Q: What surface of integration host factor subunit alpha does this antibody Fv cover?

Target: MGALTKAEIAERLYEELGLNKREAKELVELFFEEIRQALEHNEQVKLSGFGNFDLRDKRQRPGRNPKTGEEIPITARRVVTFRPGQKLKARVEAYAGTKS

Starting heavy (HC) and light (LC) variable domains: VH: QVQLQESGPGLVKPSETLSLTCTVSGGSISSKGYNWGWIRQPPGKGLEWIGSIFLGVLTNYNPSLKSRVTISVDTSKNQFSLKMNSMTAADTAVYYCARLYSYRSEKNRDYVIRYFDYWGQGTLVTVSS VL: QSALTQPPSVSGAPGQRVAISCTGSSAFTGGYNDVHWYQQLPRTAPKLLIYGTNKRPSGVPDRFSGSQSGTSASLVITGLQPEDEADYFCQSYDGSLNAQVFGTGTKVTVL

A: It covers a short loop and the helices on either side. Numbering runs sequentially along each chain, following no antibody scheme. Binder residues carry HC or LC, and the rest are the target's. The loop spans L17 to N20, with Y14 before it and R22, E23 and E26 after. Every structure and binding outcome here is computed, not measured.

Q: The first step is V to F at HC position 112 and R to I at HC 114. The valine packs against L19 and N20, and the arginine forms a salt bridge with E23. What's the likely effect?

A: Likely a large loss in binding, with no reliable pose. Isoleucine cannot pair with E23, and phenylalanine may crowd the loop.

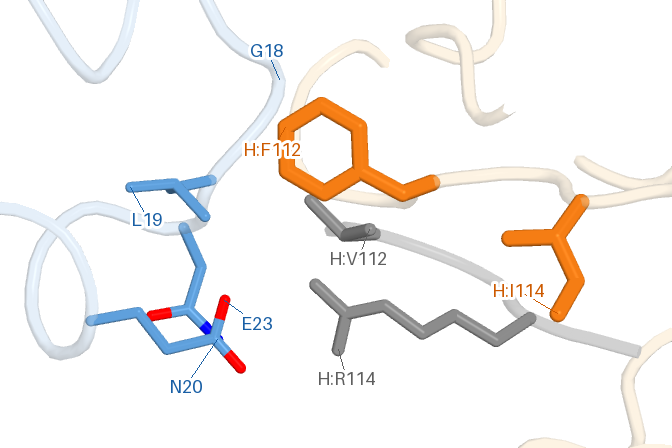
HC V to F at 112 and R to I at 114 near L19, N20 and E23, with old side chains gray, new ones orange and target residues blue. Each close-up shows one of several predicted models, with close polar atoms joined by dashes; the text goes by what most predictions agree on, which may be fewer bonds.

Q: HC D110 hydrogen-bonds to Y14. Does D to E there raise, lower or preserve binding?

A: It is predicted to preserve it. The glutamate's backbone bonds to Y14, and it packs against Y14 and K21, forming a salt bridge with the latter. That exposed charge pair may add little, and the start remains the running best.

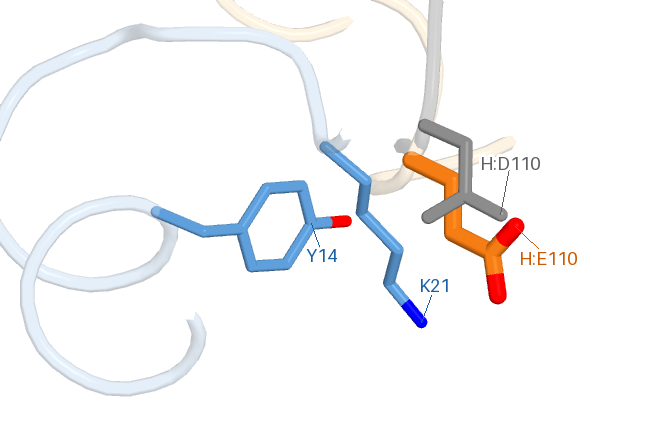
HC D to E at 110, with Y14 and K21.

Q: Take R to T at HC 104, Y to R at LC 93 and N to Y at LC 98. HC R104 lies against Y14 and bonds to the backbone of Y14 and L19, LC Y93 grazes N20, and LC N98 bonds to R22. How does predicted affinity change?

A: It falls, and the placement is uncertain. Threonine is probably too short to reach those backbone oxygens, though any of the substitutions could contribute.

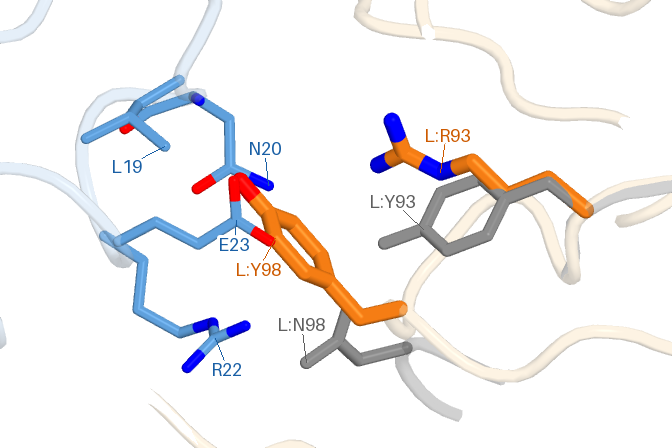
LC N to Y at 98 and Y to R at 93, overlaid on the earlier pose near N20 and R22.

Q: What happens with just N to H at LC 98, the residue bonding to R22?

A: Predicted binding is roughly unchanged, so it isn't kept. Histidine only brushes R22, while HC R109 gains a salt bridge with E15. The original bond seems dispensable or compensated.

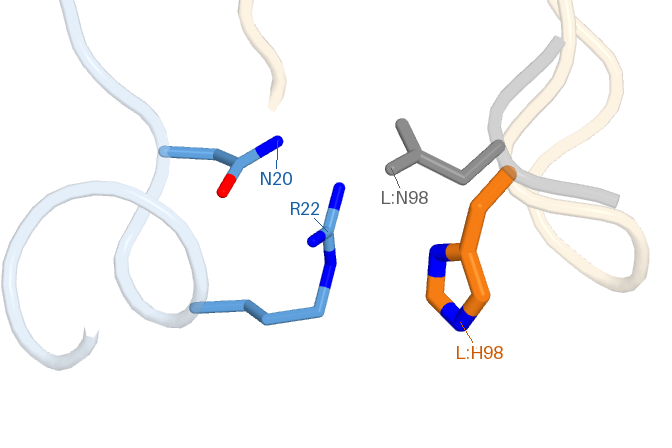
LC N to H at 98, with N20 and R22.

Q: HC K32 rests on L17, and HC D110 bonds to Y14. What's the likely effect of K to Y at 32 with D to S at 110?

A: Likely a loss in binding. No dependable structure emerges to show which substitution matters.

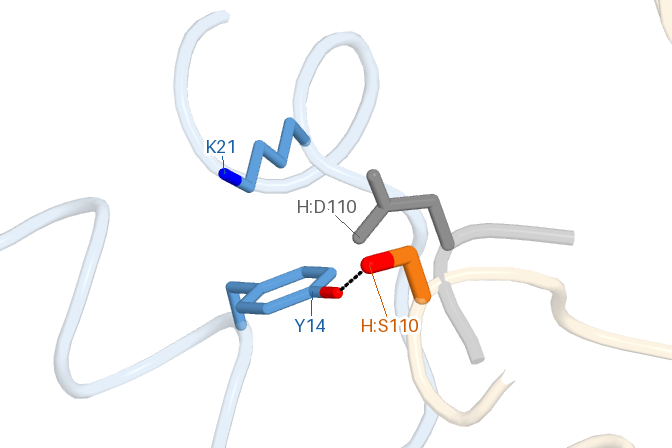
HC D to S at 110, with Y14 and K21.

Q: Consider R to Y at HC 104 and R to L at HC 109. The first arginine bonds to the backbone of Y14 and L19, and the second uses its own backbone to bind Y14. Is binding raised, lowered or preserved?

A: Sharply lowered, in a prediction with no trustworthy pose. Leucine could still make a backbone bond, so I suspect the lost positive tip at HC 104.

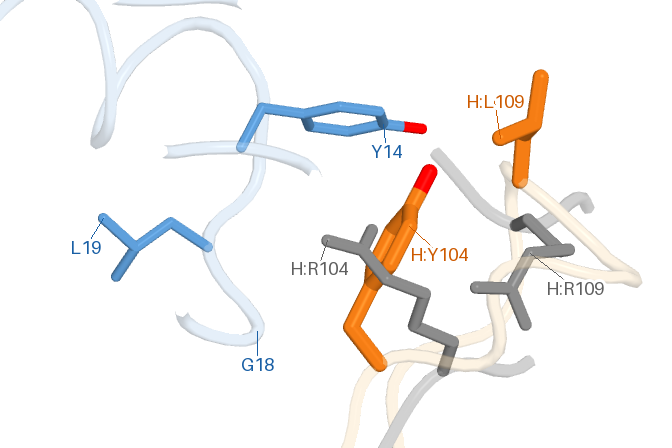
HC R to Y at 104 and R to L at 109, overlaid on the earlier pose near Y14 and L19.

Q: HC V57 skims L27 and L30, and HC R104 holds the target's backbone. Describe predicted affinity after V to G at 57 and R to I at 104.

A: It falls steeply, leaving the pose unresolved. Glycine offers the leucines no side chain and isoleucine's side chain donates no hydrogen bonds, so both may hurt.

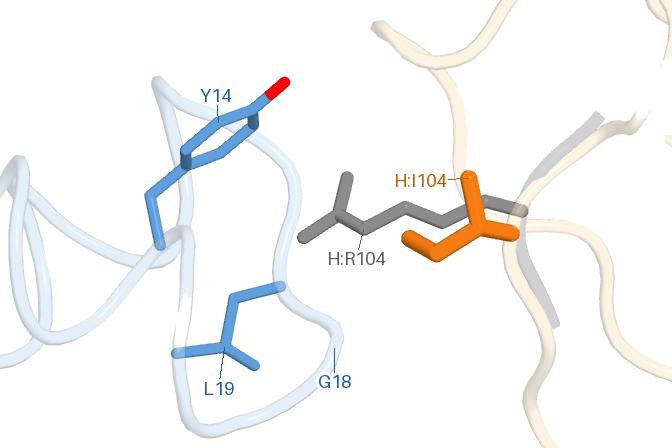
HC R to I at 104, overlaid on the earlier pose near Y14, G18 and L19.

Q: What happens with V to I at HC 57, lightly touching those leucines, plus T to S at LC 29, which has no lasting contact?

A: Predicted binding improves, and both carry into the new running best. HC I57 packs against L30 and E34, while LC S29 stays off the target. The extra carbon plausibly fills space along the helix, though it isn't tested alone.

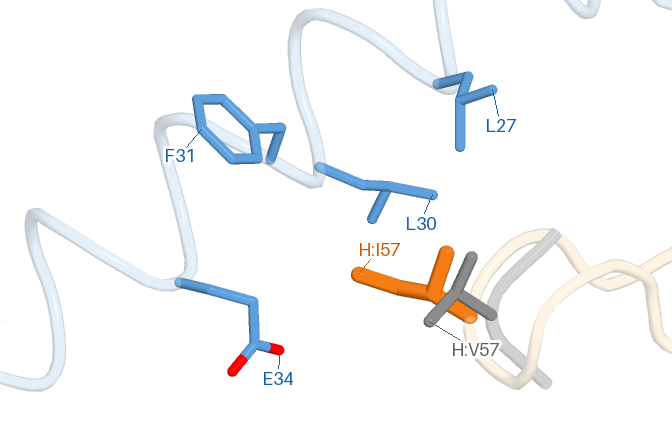
HC V to I at 57, with L27, L30, F31 and E34.

Q: Next come T to R at HC 59, which grazes E26, R to K at HC 104, which bonds to the backbone of Y14 and L19, and Y to H at LC 93, now without steady contact. What's the likely effect?

A: Likely a large gain, and all three join the running best. HC K104 bonds to the backbone of Y14, L17 and L19, while the other two make no stable contact. HC D110 shifts from Y14 to K21, LC N98 bonds to E23, and HC L58 leaves L19. Lysine's compact tip may suit the carbonyls where the helix ends, but the credit belongs to the set.

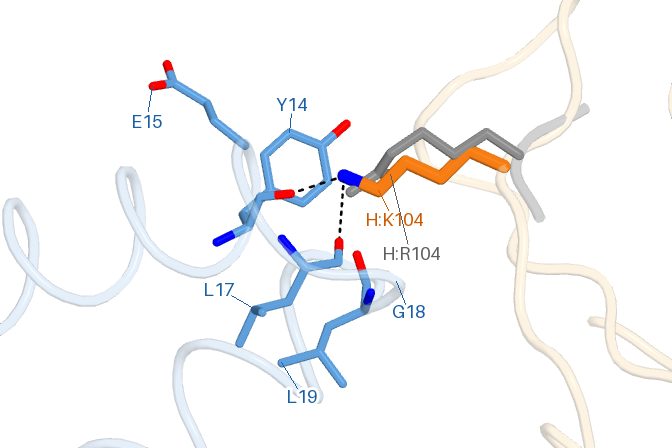
HC R to K at 104, with Y14, L17 and L19.

Q: HC F54 packs on L17 and L19, HC L58 on E23 and E26, and HC D110 on K21. Do F to I at 54, L to N at 58 and D to Q at 110 raise, lower or preserve binding?

A: They are predicted to lower it greatly, with no convincing complex. Losing hydrophobic surface at HC 54 and 58 is a plausible cause.

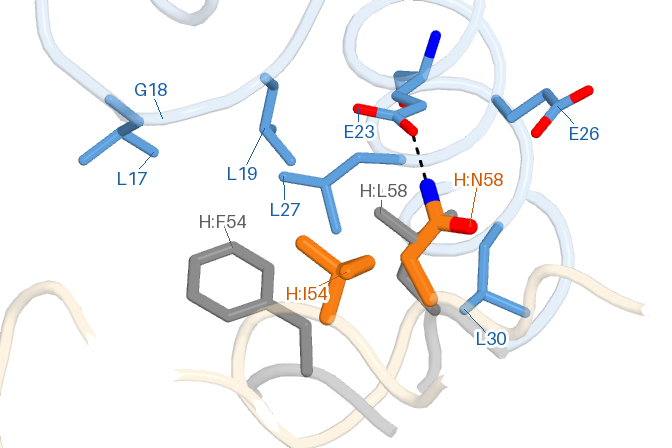
HC L to N at 58 and F to I at 54, with L17, L19, E23 and E26.

Q: Try D to W at HC 110, V to M at HC 112 and N to R at LC 98. The old residues touch K21, G18 through N20, and E23, respectively. How does predicted affinity respond?

A: It drops a long way, and the binder has no settled position. Each replacement is larger, so crowding is possible.

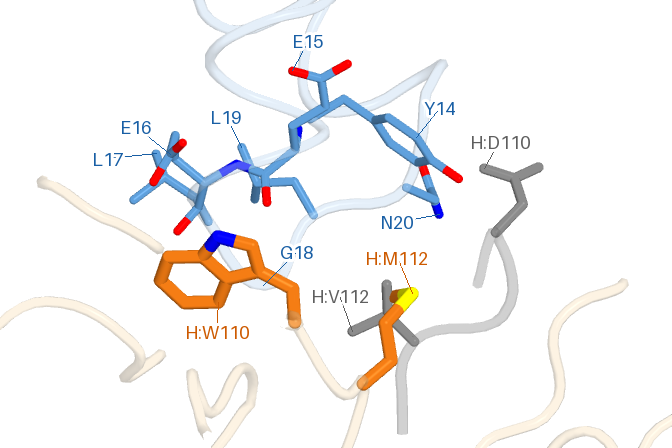
HC D to W at 110 and V to M at 112, overlaid on the earlier pose near Y14 and L17 through N20.

Q: HC K104 bonds to the backbone of Y14, L17 and L19, and HC R109's backbone bonds to Y14. What happens with K to R at 104 and R to P at 109?

A: Modelled binding gets weaker. Arginine keeps those bonds and packs on Y14, but proline barely reaches Y14. HC L58 regains L19, and HC N60 loses its bond to R22. Proline, rigid and lacking a backbone NH, may disturb the binder's loop, although giving up lysine could also matter.

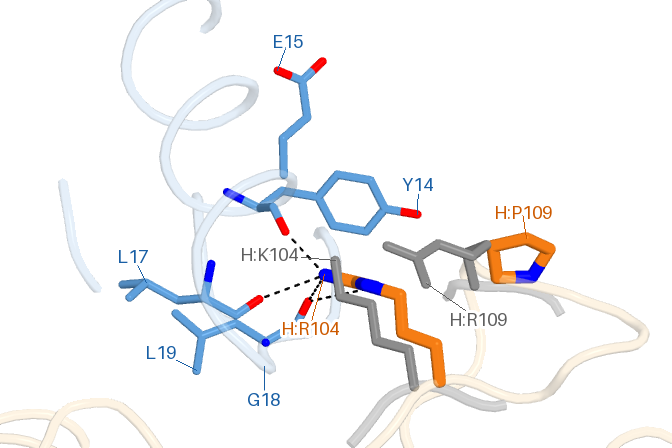
HC K to R at 104 and R to P at 109, with Y14, L17 and L19.

Q: What's the likely effect of I to W at HC 57, packed against L30 and E34, with S to R at HC 102, which grazes G18?

A: Likely a heavy loss, with no credible pose. Either side chain may be too big for its space.

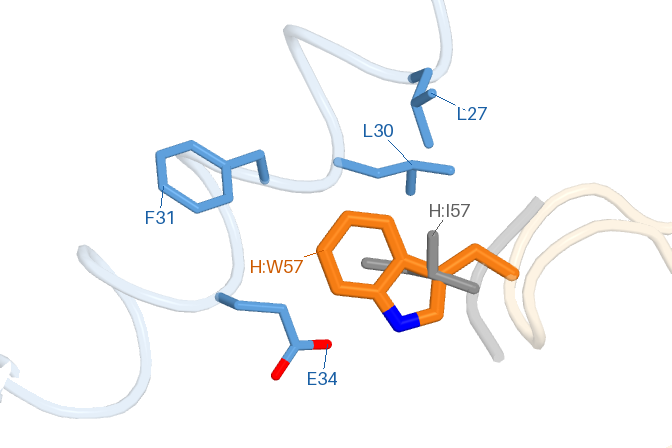
HC I to W at 57, with L27, L30, F31 and E34.

Q: Now S to Y at HC 102 beside G18, V to S at HC 112 against G18 through N20, and N to K at LC 98, which bonds to E23. Is binding raised, lowered or preserved?

A: Greatly lowered, by a prediction that leaves contacts unclear. Tyrosine may crowd G18, and serine may give up valine's snug fit.

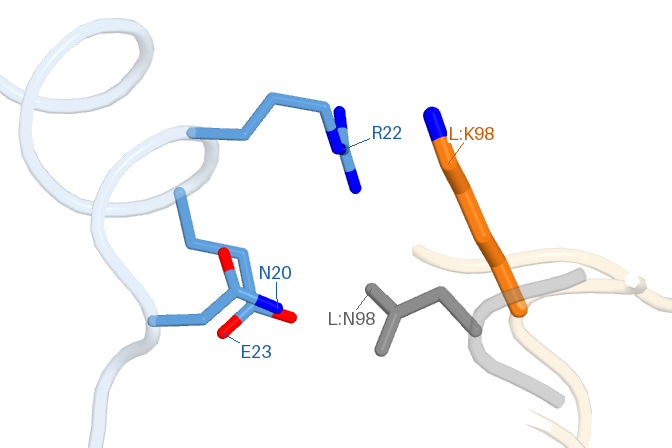
LC N to K at 98, overlaid on the earlier pose near N20, R22 and E23.

Q: HC N35 has no persistent contact. Describe predicted affinity after N to F there.

A: It rises, making this the running best. The ring packs against L19, probably burying more of that leucine. HC F54 adds L27, HC L58 regains L19, and HC S102 bonds to the G18 backbone. These apparently outweigh the lost contacts of HC N60 with R22 and HC D110 with K21.

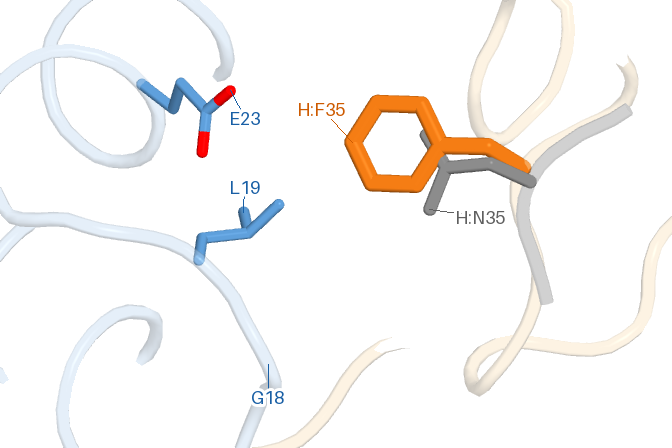
HC N to F at 35, with G18, L19 and E23.

Q: HC N60 bonds to E23, and HC S102 to the G18 backbone. What happens with N to D at 60 and S to G at 102?

A: Binding is expected to weaken. Aspartate forms a salt bridge with R22 but sits close to the negative E23, and glycine loses the G18 bond. Repulsion and the missing hydroxyl may together outweigh the new bridge.

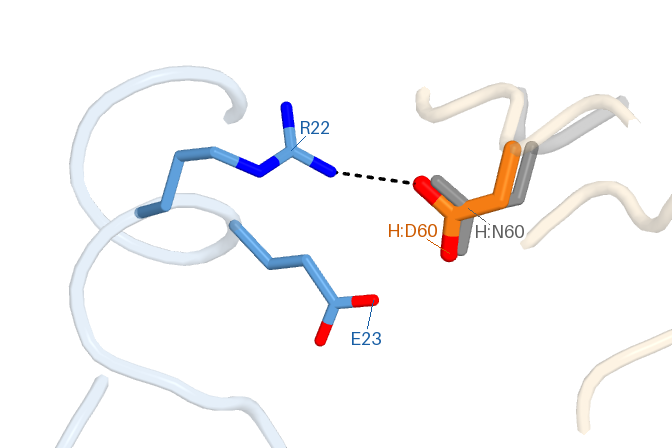
HC N to D at 60, with R22 and E23.

Q: HC L58 packs on L19, E23 and E26, HC K104 bonds to the backbone of Y14 and L17, and LC N98 bonds to N20. What's the likely effect of L to R at 58, K to M at 104 and N to W at 98?

A: Likely a large loss, without a reliable structure. Methionine has roughly lysine's length but lacks its charged donor, and arginine may pack poorly despite the nearby glutamates.

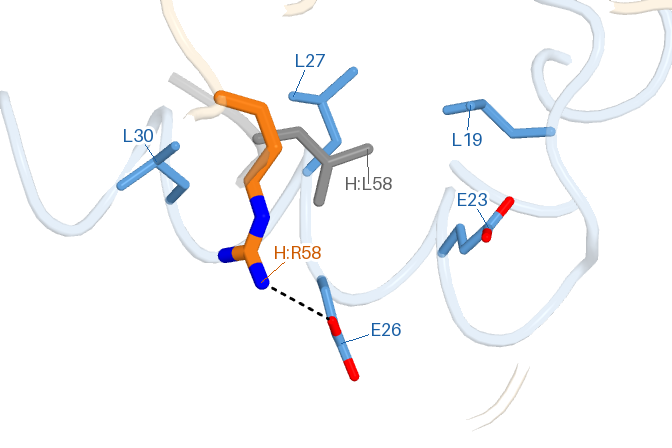
HC L to R at 58, with L19, E23 and E26.

Q: Take L to D at HC 58, against L19, E23 and E26, V to H at HC 112, against L19 and N20, and S to D at LC 96, with no steady contact. Do they raise, lower or preserve binding?

A: They are predicted to lower it severely, and no clear pose results. The glutamates could repel HC D58, and histidine may fit the loop poorly.

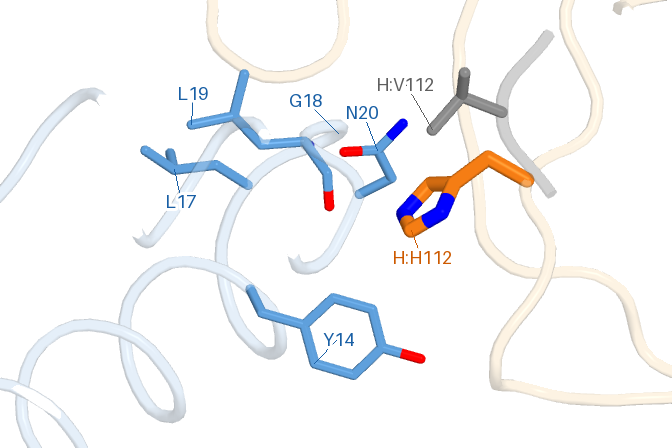
HC V to H at 112, with G18, L19 and N20.

Q: Which design is best overall?

A: The one combining HC F35, I57, R59 and K104 with LC S29 and H93. Its predicted binding is far better than the start's, with moderate confidence in the interface.

Final sequences: VH: QVQLQESGPGLVKPSETLSLTCTVSGGSISSKGYFWGWIRQPPGKGLEWIGSIFLGILRNYNPSLKSRVTISVDTSKNQFSLKMNSMTAADTAVYYCARLYSYKSEKNRDYVIRYFDYWGQGTLVTVSS VL: QSALTQPPSVSGAPGQRVAISCTGSSAFSGGYNDVHWYQQLPRTAPKLLIYGTNKRPSGVPDRFSGSQSGTSASLVITGLQPEDEADYFCQSHDGSLNAQVFGTGTKVTVL

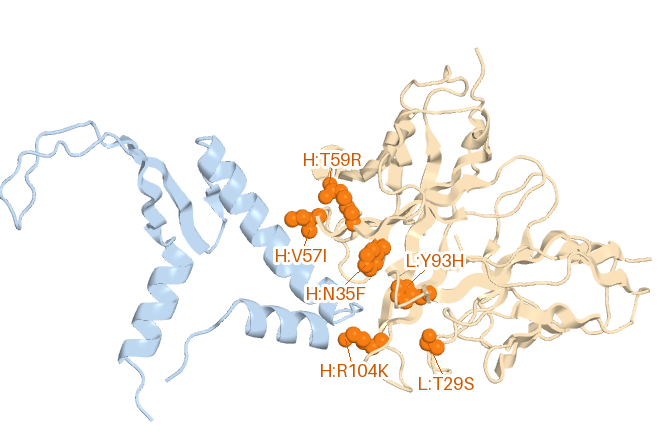
The whole final complex, with the target pale blue, the binder pale orange and side chains that differ from the start as orange spheres.

Q: What does this target want from a binder?

A: The predictions favor hydrophobic cover over L17, L19, L27 and L30, supplied by aromatic rings at HC 35 and 54 and medium aliphatic side chains at HC 57, 58 and 112. They favor a positive donor at HC 104, lysine in the best design, facing the backbone where the Y14 helix ends. HC S102 offers a small donor to G18, and E23 is met by positive HC R114 and neutral HC N60. HC 110 tolerates glutamate, and LC 98 histidine.

They disfavor uncharged residues at HC 104, acids near E23, proline at HC 109, bulk at HC 102, tryptophan at HC 57 and replacing HC V112. These warnings come from combined substitutions, so each is an inference.